Designing a minibinder against an Spx/MgsR family regulator

Our target is an Spx/MgsR family RNA polymerase-binding regulatory protein from Aquisalimonas.

Here is the target sequence: MVMLYGIRNCDTCRKALKWLESAGIEAGFHDFRRDGVPEARVQHWLQTLGAEQVISRRSPTWRKLGDADRARVDTAPVALVQEWPNLIRRPVLEDGGDVVVGFREAEYAERFGGGAA

And here is the binder we start from: SEEERRERALEYHRDRLRRRLEELEREGRYSTEEVRRIMYEKLDEMEREIVREFGEKEGIELWLDLDIFFEDMMEEFEERRRRRRRRRQ

Folding the sequences together gives this model.
Amino acid sequence: MVMLYGIRNCDTCRKALKWLESAGIEAGFHDFRRDGVPEARVQHWLQTLGAEQVISRRSPTWRKLGDADRARVDTAPVALVQEWPNLIRRPVLEDGGDVVVGFREAEYAERFGGGAA
Amino acid sequence: SEEERRERALEYHRDRLRRRLEELEREGRYSTEEVRRIMYEKLDEMEREIVREFGEKEGIELWLDLDIFFEDMMEEFEERRRRRRRRRQ
Repeated sequence: MVMLYGIRNCDTCRKALKWLESAGIEAGFHDFRRDGVPEARVQHWLQTLGAEQVISRRSPTWRKLGDADRARVDTAPVALVQEWPNLIRRPVLEDGGDVVVGFREAEYAERFGGGAA
Repeated sequence: SEEERRERALEYHRDRLRRRLEELEREGRYSTEEVRRIMYEKLDEMEREIVREFGEKEGIELWLDLDIFFEDMMEEFEERRRRRRRRRQ
């Protein structure tokens, strides 16, 4: 059960989808803009990886937040990213219980046993 | 139509970001951190232009699409810089 979460018009998300397809790996895709930001999934990612790995602090969206909103990373991170989905680092891969953030071809190839190399 | 106008504006601004980054790379005077800072400043300028043209609500939506493009572009640039440093060692 492989699921990819992101935004379909994001280049990095498209590269990950293309890699999975060419590697013959069946994966679902959840688009935050079309399908919403699922609370239970985000909570799992935060618990598994921590906010530093899940929430981007370098994006222009983060930069525009005021101090009160930035503090919500510590107090209400799920609500924060539901309000601003662009803050979630993209894509998020779920493979069983495992969570991987971002797309690096070498990491995907190692996980899936050589992939589309 | 309004959708066509939005699409043209989006591509226009994406191209401005690309050209600005290319210009900074050609000049070669800036650290990776300095380039990101300058690019943020460019995006701030563009936000004001977008809001003036499209209004706050529609402008913010267009800006959020530019945010996605900006991060894709900057991640690729920063990865290129990291790879060059590793090769020189």

Every structure and outcome that follows is computed, so the rankings reflect predicted interfaces and no measured affinity.

We begin with E76D, which ranks about level with the starting design. Glu76, on the binder's third helix, has no lasting contact with the target, and the shorter aspartate only grazes the target's Lys15. The starting design remains the parent, the best design so far, on which each mutant is built.

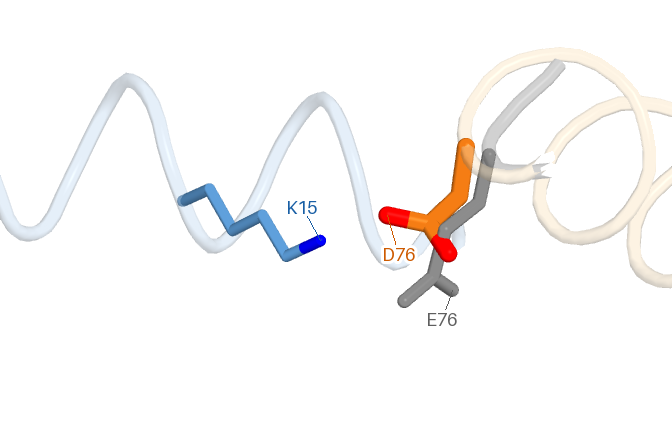
E76D beside the target's Lys15, with the old side chain in gray, the new one in orange and the target in blue. The close-ups each come from a single predicted structure, whose polar contacts are dashed; the text follows the consensus of the predictions, so the two can differ.

Next, R37E on the second helix ranks higher and becomes the parent. Neither side chain holds a steady contact, although elsewhere the binder's Ile68 now rests against the target's Arg90, and its Asp72 against the target's Cys10. Swapping a positive charge for a negative one may suit the basic surface this helix faces, but no direct contact explains the gain.

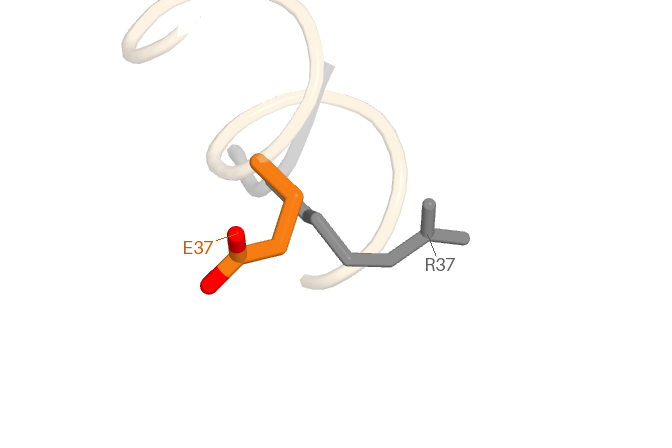
R37E, with no target residue near enough to draw.

R36L+D65E is expected to be a weaker binder, so we drop it. On the second helix, leucine gives up the packing and backbone hydrogen bond that Arg36 makes with the target's Arg58. On the third, the longer Glu65 keeps the salt bridge to the target's Arg33 but loses the hydrogen bond to its Asn9. Either mutation could be responsible.

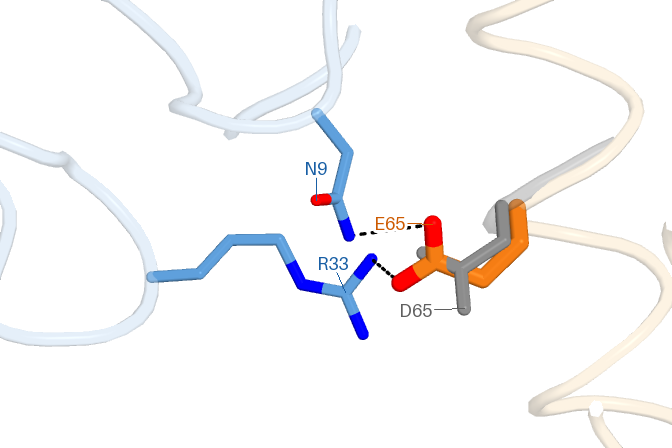
D65E with the target's Asn9 and Arg33.

E33G+D67L ranks far lower, and the parent stays. Glycine removes a salt bridge from the second helix to the target's Arg58, and it generally destabilizes helices. On the third helix, leucine still lies against the target's Pro60, but it cannot make the hydrogen bonds that Asp67 forms with the target's Thr61 and Asn86. This pair cannot tell us which loss matters more.

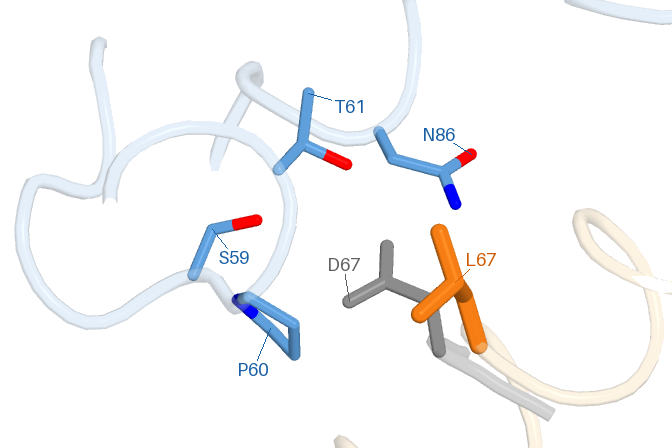
D67L among the target's Ser59, Pro60, Thr61 and Asn86.

Y40H+D72S is superior by the score, and we carry both mutations forward. Histidine, on the second helix, preserves the tyrosine's hydrogen bond to the target's Arg58 backbone and its packing against the target's Pro60 and Arg63. On the third helix, serine keeps hydrogen bonding to the target's Thr12, now including its backbone, while removing a negative charge beside the target's Asp11. Relief of that repulsion is plausible, though neither mutation is tested alone. The binder's Glu37 also gains a salt bridge to the target's Arg63.

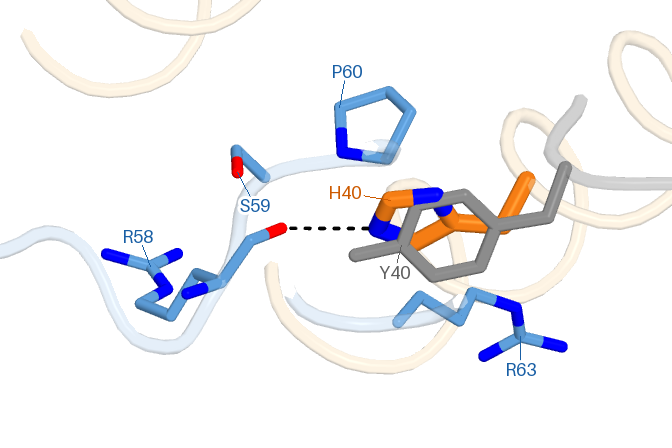
Y40H with the target's Arg58, Ser59, Pro60 and Arg63.

With E75D, the ranking hardly moves. Glu75, on the third helix, only brushes the target's Thr12, and aspartate has no steady partner. There seems to be little to lose, and we keep the parent.

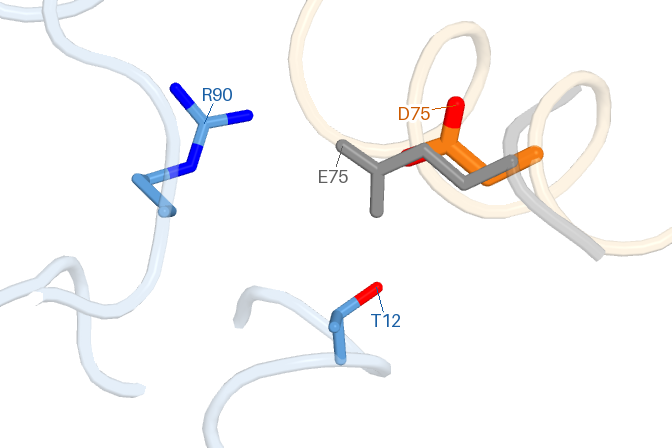
E75D near the target's Thr12 and Arg90.

W63F also comes out about even and is not kept. The third helix's Trp63 lies across the target's Pro60, Thr61 and Lys64. Phenylalanine loses the threonine but still covers the proline and lysine, which suggests that a smaller aromatic ring supplies the packing that matters.

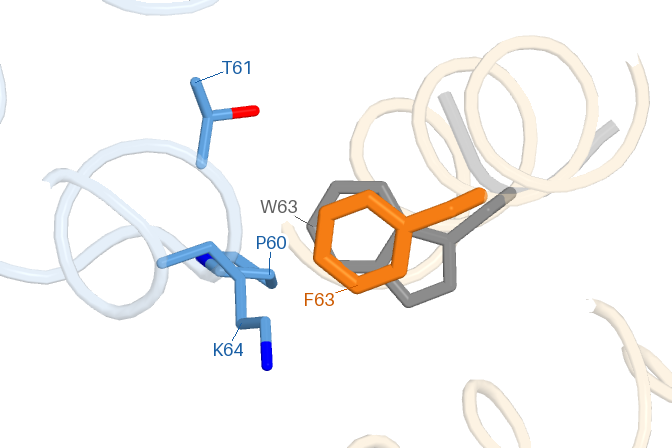
W63F against the target's Pro60, Thr61 and Lys64.

E37I+D67M is far inferior by the score, and we discard it. In the parent, Glu37 pairs with the target's Arg63, and Asp67 hydrogen bonds to the target's Thr61 and Asn86. Hydrophobic replacements would presumably forfeit those interactions, but the mutant cannot be placed reliably on the target, so we have no new contacts to interpret.

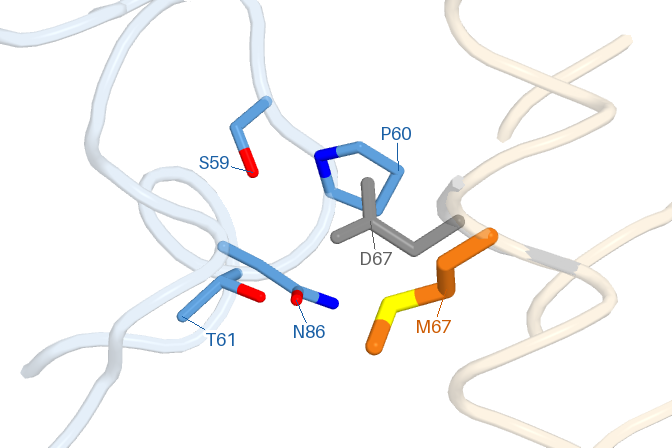
D67M with the target's Ser59, Pro60, Thr61 and Asn86.

D44A+E79Q is expected to bind about as well as the parent, which we retain. Alanine removes a salt bridge from the second helix to the target's Arg63. Glutamine, on the third, trades a salt bridge with the target's Arg104 for a hydrogen bond to the backbone of its Phe103. These bridges may be dispensable, or the two effects may offset each other.

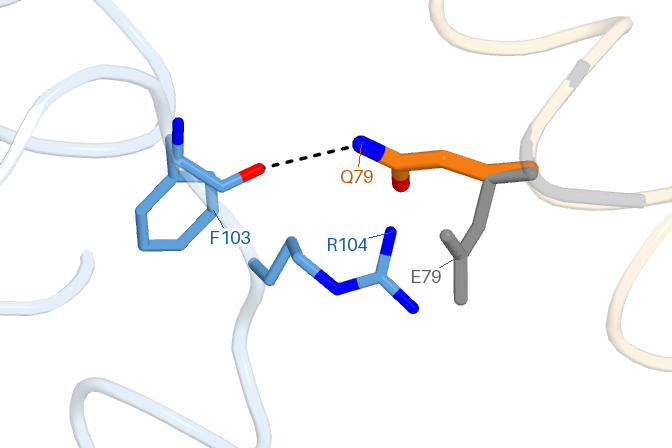
E79Q beside the target's Phe103 and Arg104.

For R36Y+L64D, the result is roughly a tie, and the parent stands. Tyrosine stays against the target's Arg58, shedding both the backbone hydrogen bond and the like charge. On the third helix, Leu64 bonds to the target's Asn86 through its own backbone, while aspartate bonds to that residue and adds a salt bridge to the target's Arg33. Extra polar contacts do not guarantee a higher rank.

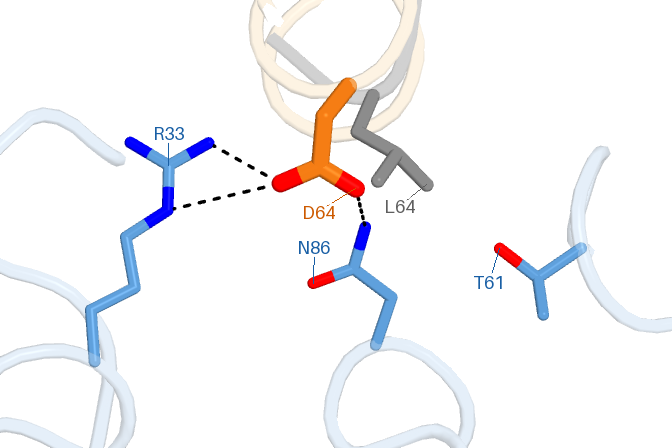
L64D with the target's Arg33, Thr61 and Asn86.

E47R+F70L ranks far below the parent and is set aside. Glu47, on the second helix, forms a salt bridge with the target's Lys64, and Phe70, on the third, sits against the target's Pro60. Arginine could repel the lysine, and leucine may fit the proline less well than a flat ring. Both ideas are tentative, because the mutant's predicted placement is too uncertain to read.

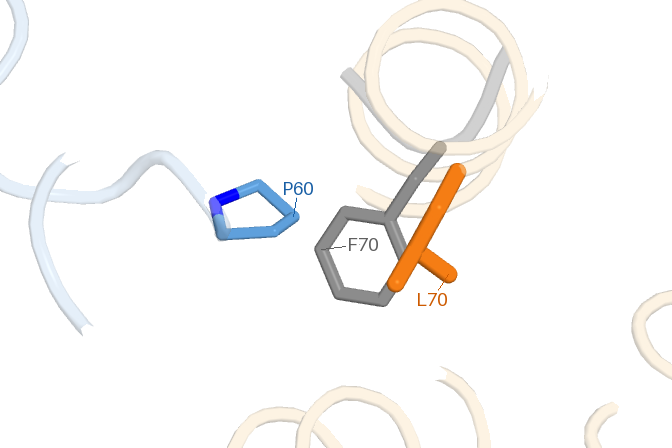
F70L next to the target's Pro60.

R36M+D44I is predicted to be a much weaker binder and goes no further. Methionine loses the hold on the target's Arg58, and isoleucine merely skims the target's Arg63 where aspartate makes a salt bridge. Farther off, the binder's Ser72 lets go of the target's Thr12. Earlier mutants tolerate changes at both positions, so the cost may lie in these particular side chains or in loosening both sites together.

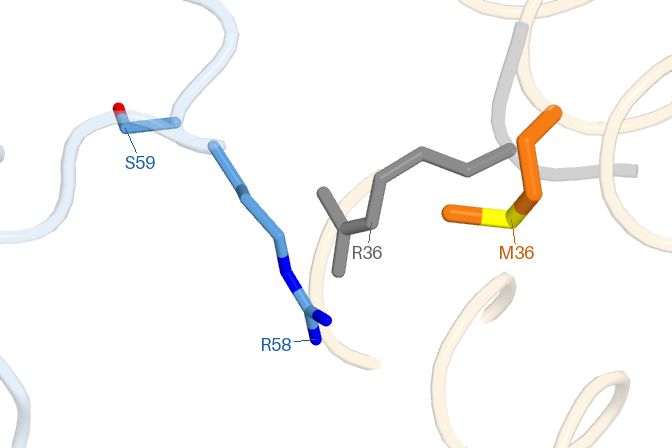
R36M by the target's Arg58 and Ser59.

D67N, on its own, ranks far lower. Asparagine is nearly the same size as aspartate and still touches the target's Pro60, yet the hydrogen bonds to the target's Thr61 and Asn86 disappear. An amide has no charge and replaces an accepting oxygen with a donor group, so we can infer that this site favors the carboxylate itself. That fits the leucine and methionine mutants too, and Asp67 stays.

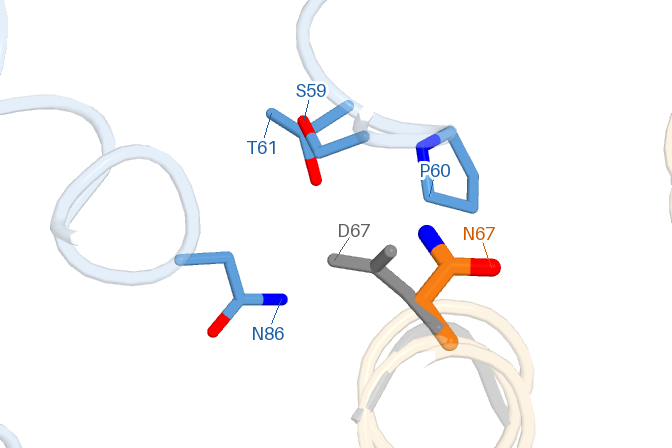
D67N amid the target's Ser59, Pro60, Thr61 and Asn86.

I60L+R81M is expected to be a stronger binder and takes over as the parent. Both positions are on the third helix, and neither original residue steadily touches the target. Leu60 just reaches the target's Lys64, Met81 has no regular partner, and the binder's Leu64 gains packing against the target's Trp84. A subtle change in how the helix sits is possible, but the contacts explain little, and we cannot credit either mutation alone.

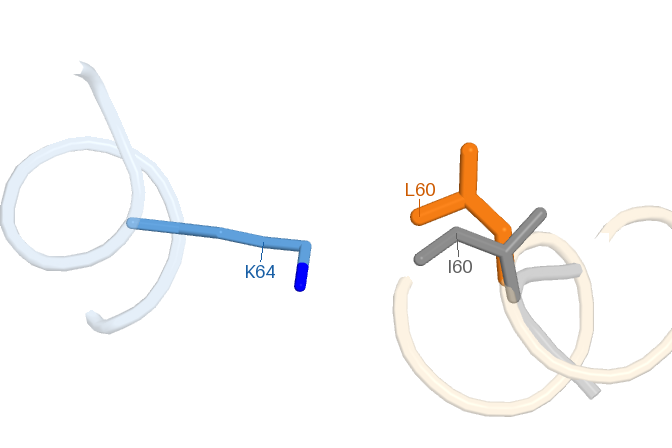
I60L near the target's Lys64.

R6Q+E75D leaves the rank essentially unchanged and is not adopted. Position 6, on the first helix, has no stable target contact with either side chain. In this parent Glu75 hydrogen bonds to the target's Thr12, and aspartate loses that bond with no evident cost to the pair.

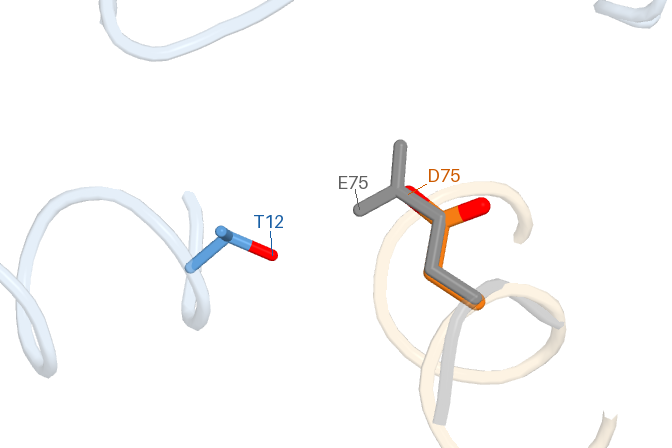
E75D with the target's Thr12.

W63F+E76D is comparable to the parent by the score, so we leave it behind. Phenylalanine again keeps the target's Pro60 and Lys64 while losing its Thr61, and either acid at binder position 76 forms a salt bridge with the target's Lys15. This agrees with the two mutations tested separately.

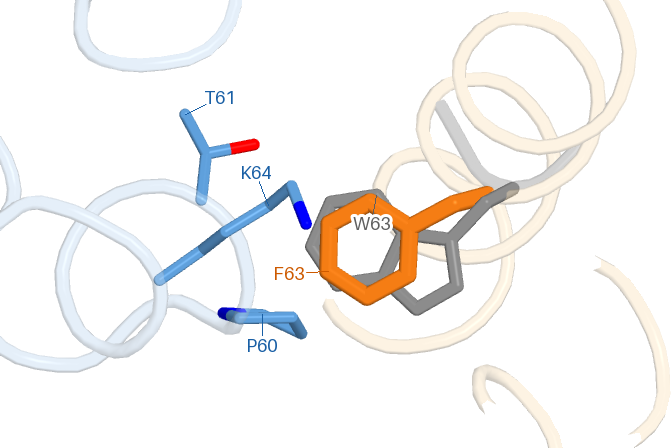
W63F alongside the target's Pro60, Thr61 and Lys64.

D67N, made now on the current parent, ranks lower. This time asparagine retains the hydrogen bond to the target's Thr61 and the packing against its Pro60, but it still loses the target's Asn86. The binder's Leu64 also comes away from the target's Trp84. The surviving bond may explain the milder penalty, but aspartate is preferred in both backgrounds, and we keep it.

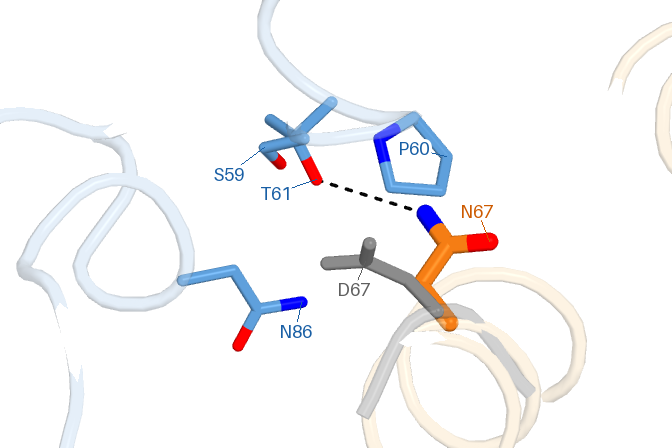
D67N facing the target's Ser59, Pro60, Thr61 and Asn86.

The best design overall therefore carries R37E+Y40H+I60L+D72S+R81M. It ranks far higher than the start, and its interface is predicted with confidence.

Here is its sequence: SEEERRERALEYHRDRLRRRLEELEREGRYSTEEVREIMHEKLDEMEREIVREFGEKEGLELWLDLDIFFESMMEEFEERMRRRRRRRQ

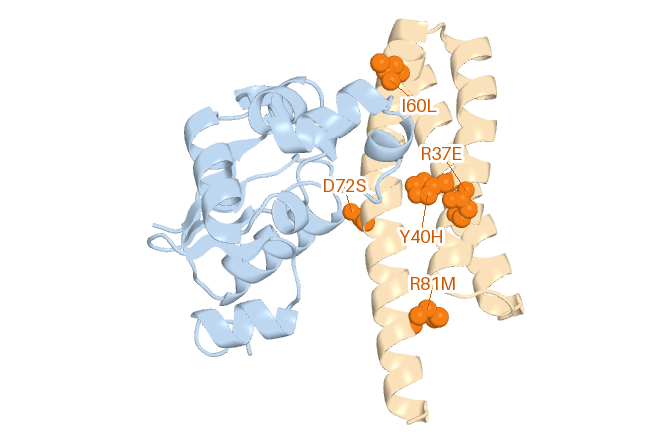
The final complex, with the target in pale blue, the binder in pale orange and the side chains that differ from the start as orange spheres.

So what does this target want from a binder? The predictions favor two helices gathered around the target's Pro60, and most clearly an aspartate at binder position 67, bonding to the target's Thr61 and Asn86. The binder's His40, Leu43, Trp63, Phe70 and Glu71 surround that proline, with phenylalanine serving about equally at 63. Its Ile68 covers the target's Ile7 and Cys10, although positions 43, 68 and 71 are never varied.

Around this core, the predictions favor acids at binder positions 37 and 47, facing the target's Arg63 and Lys64, and a small, neutral hydrogen-bonding residue at 72, near the target's Asp11 and Thr12. They also lean toward a side chain at 36 that stays against the target's Arg58, as arginine and tyrosine do, and toward Leu60 with Met81 in the binder. Apart from position 37, these preferences rest on paired mutations.

Above all, the predictions argue against replacing the binder's Asp67, even with its amide. They also disfavor E47R together with F70L, and hydrophobic residues at both 36 and 44, while the length of the acids at 75 and 76 makes little difference.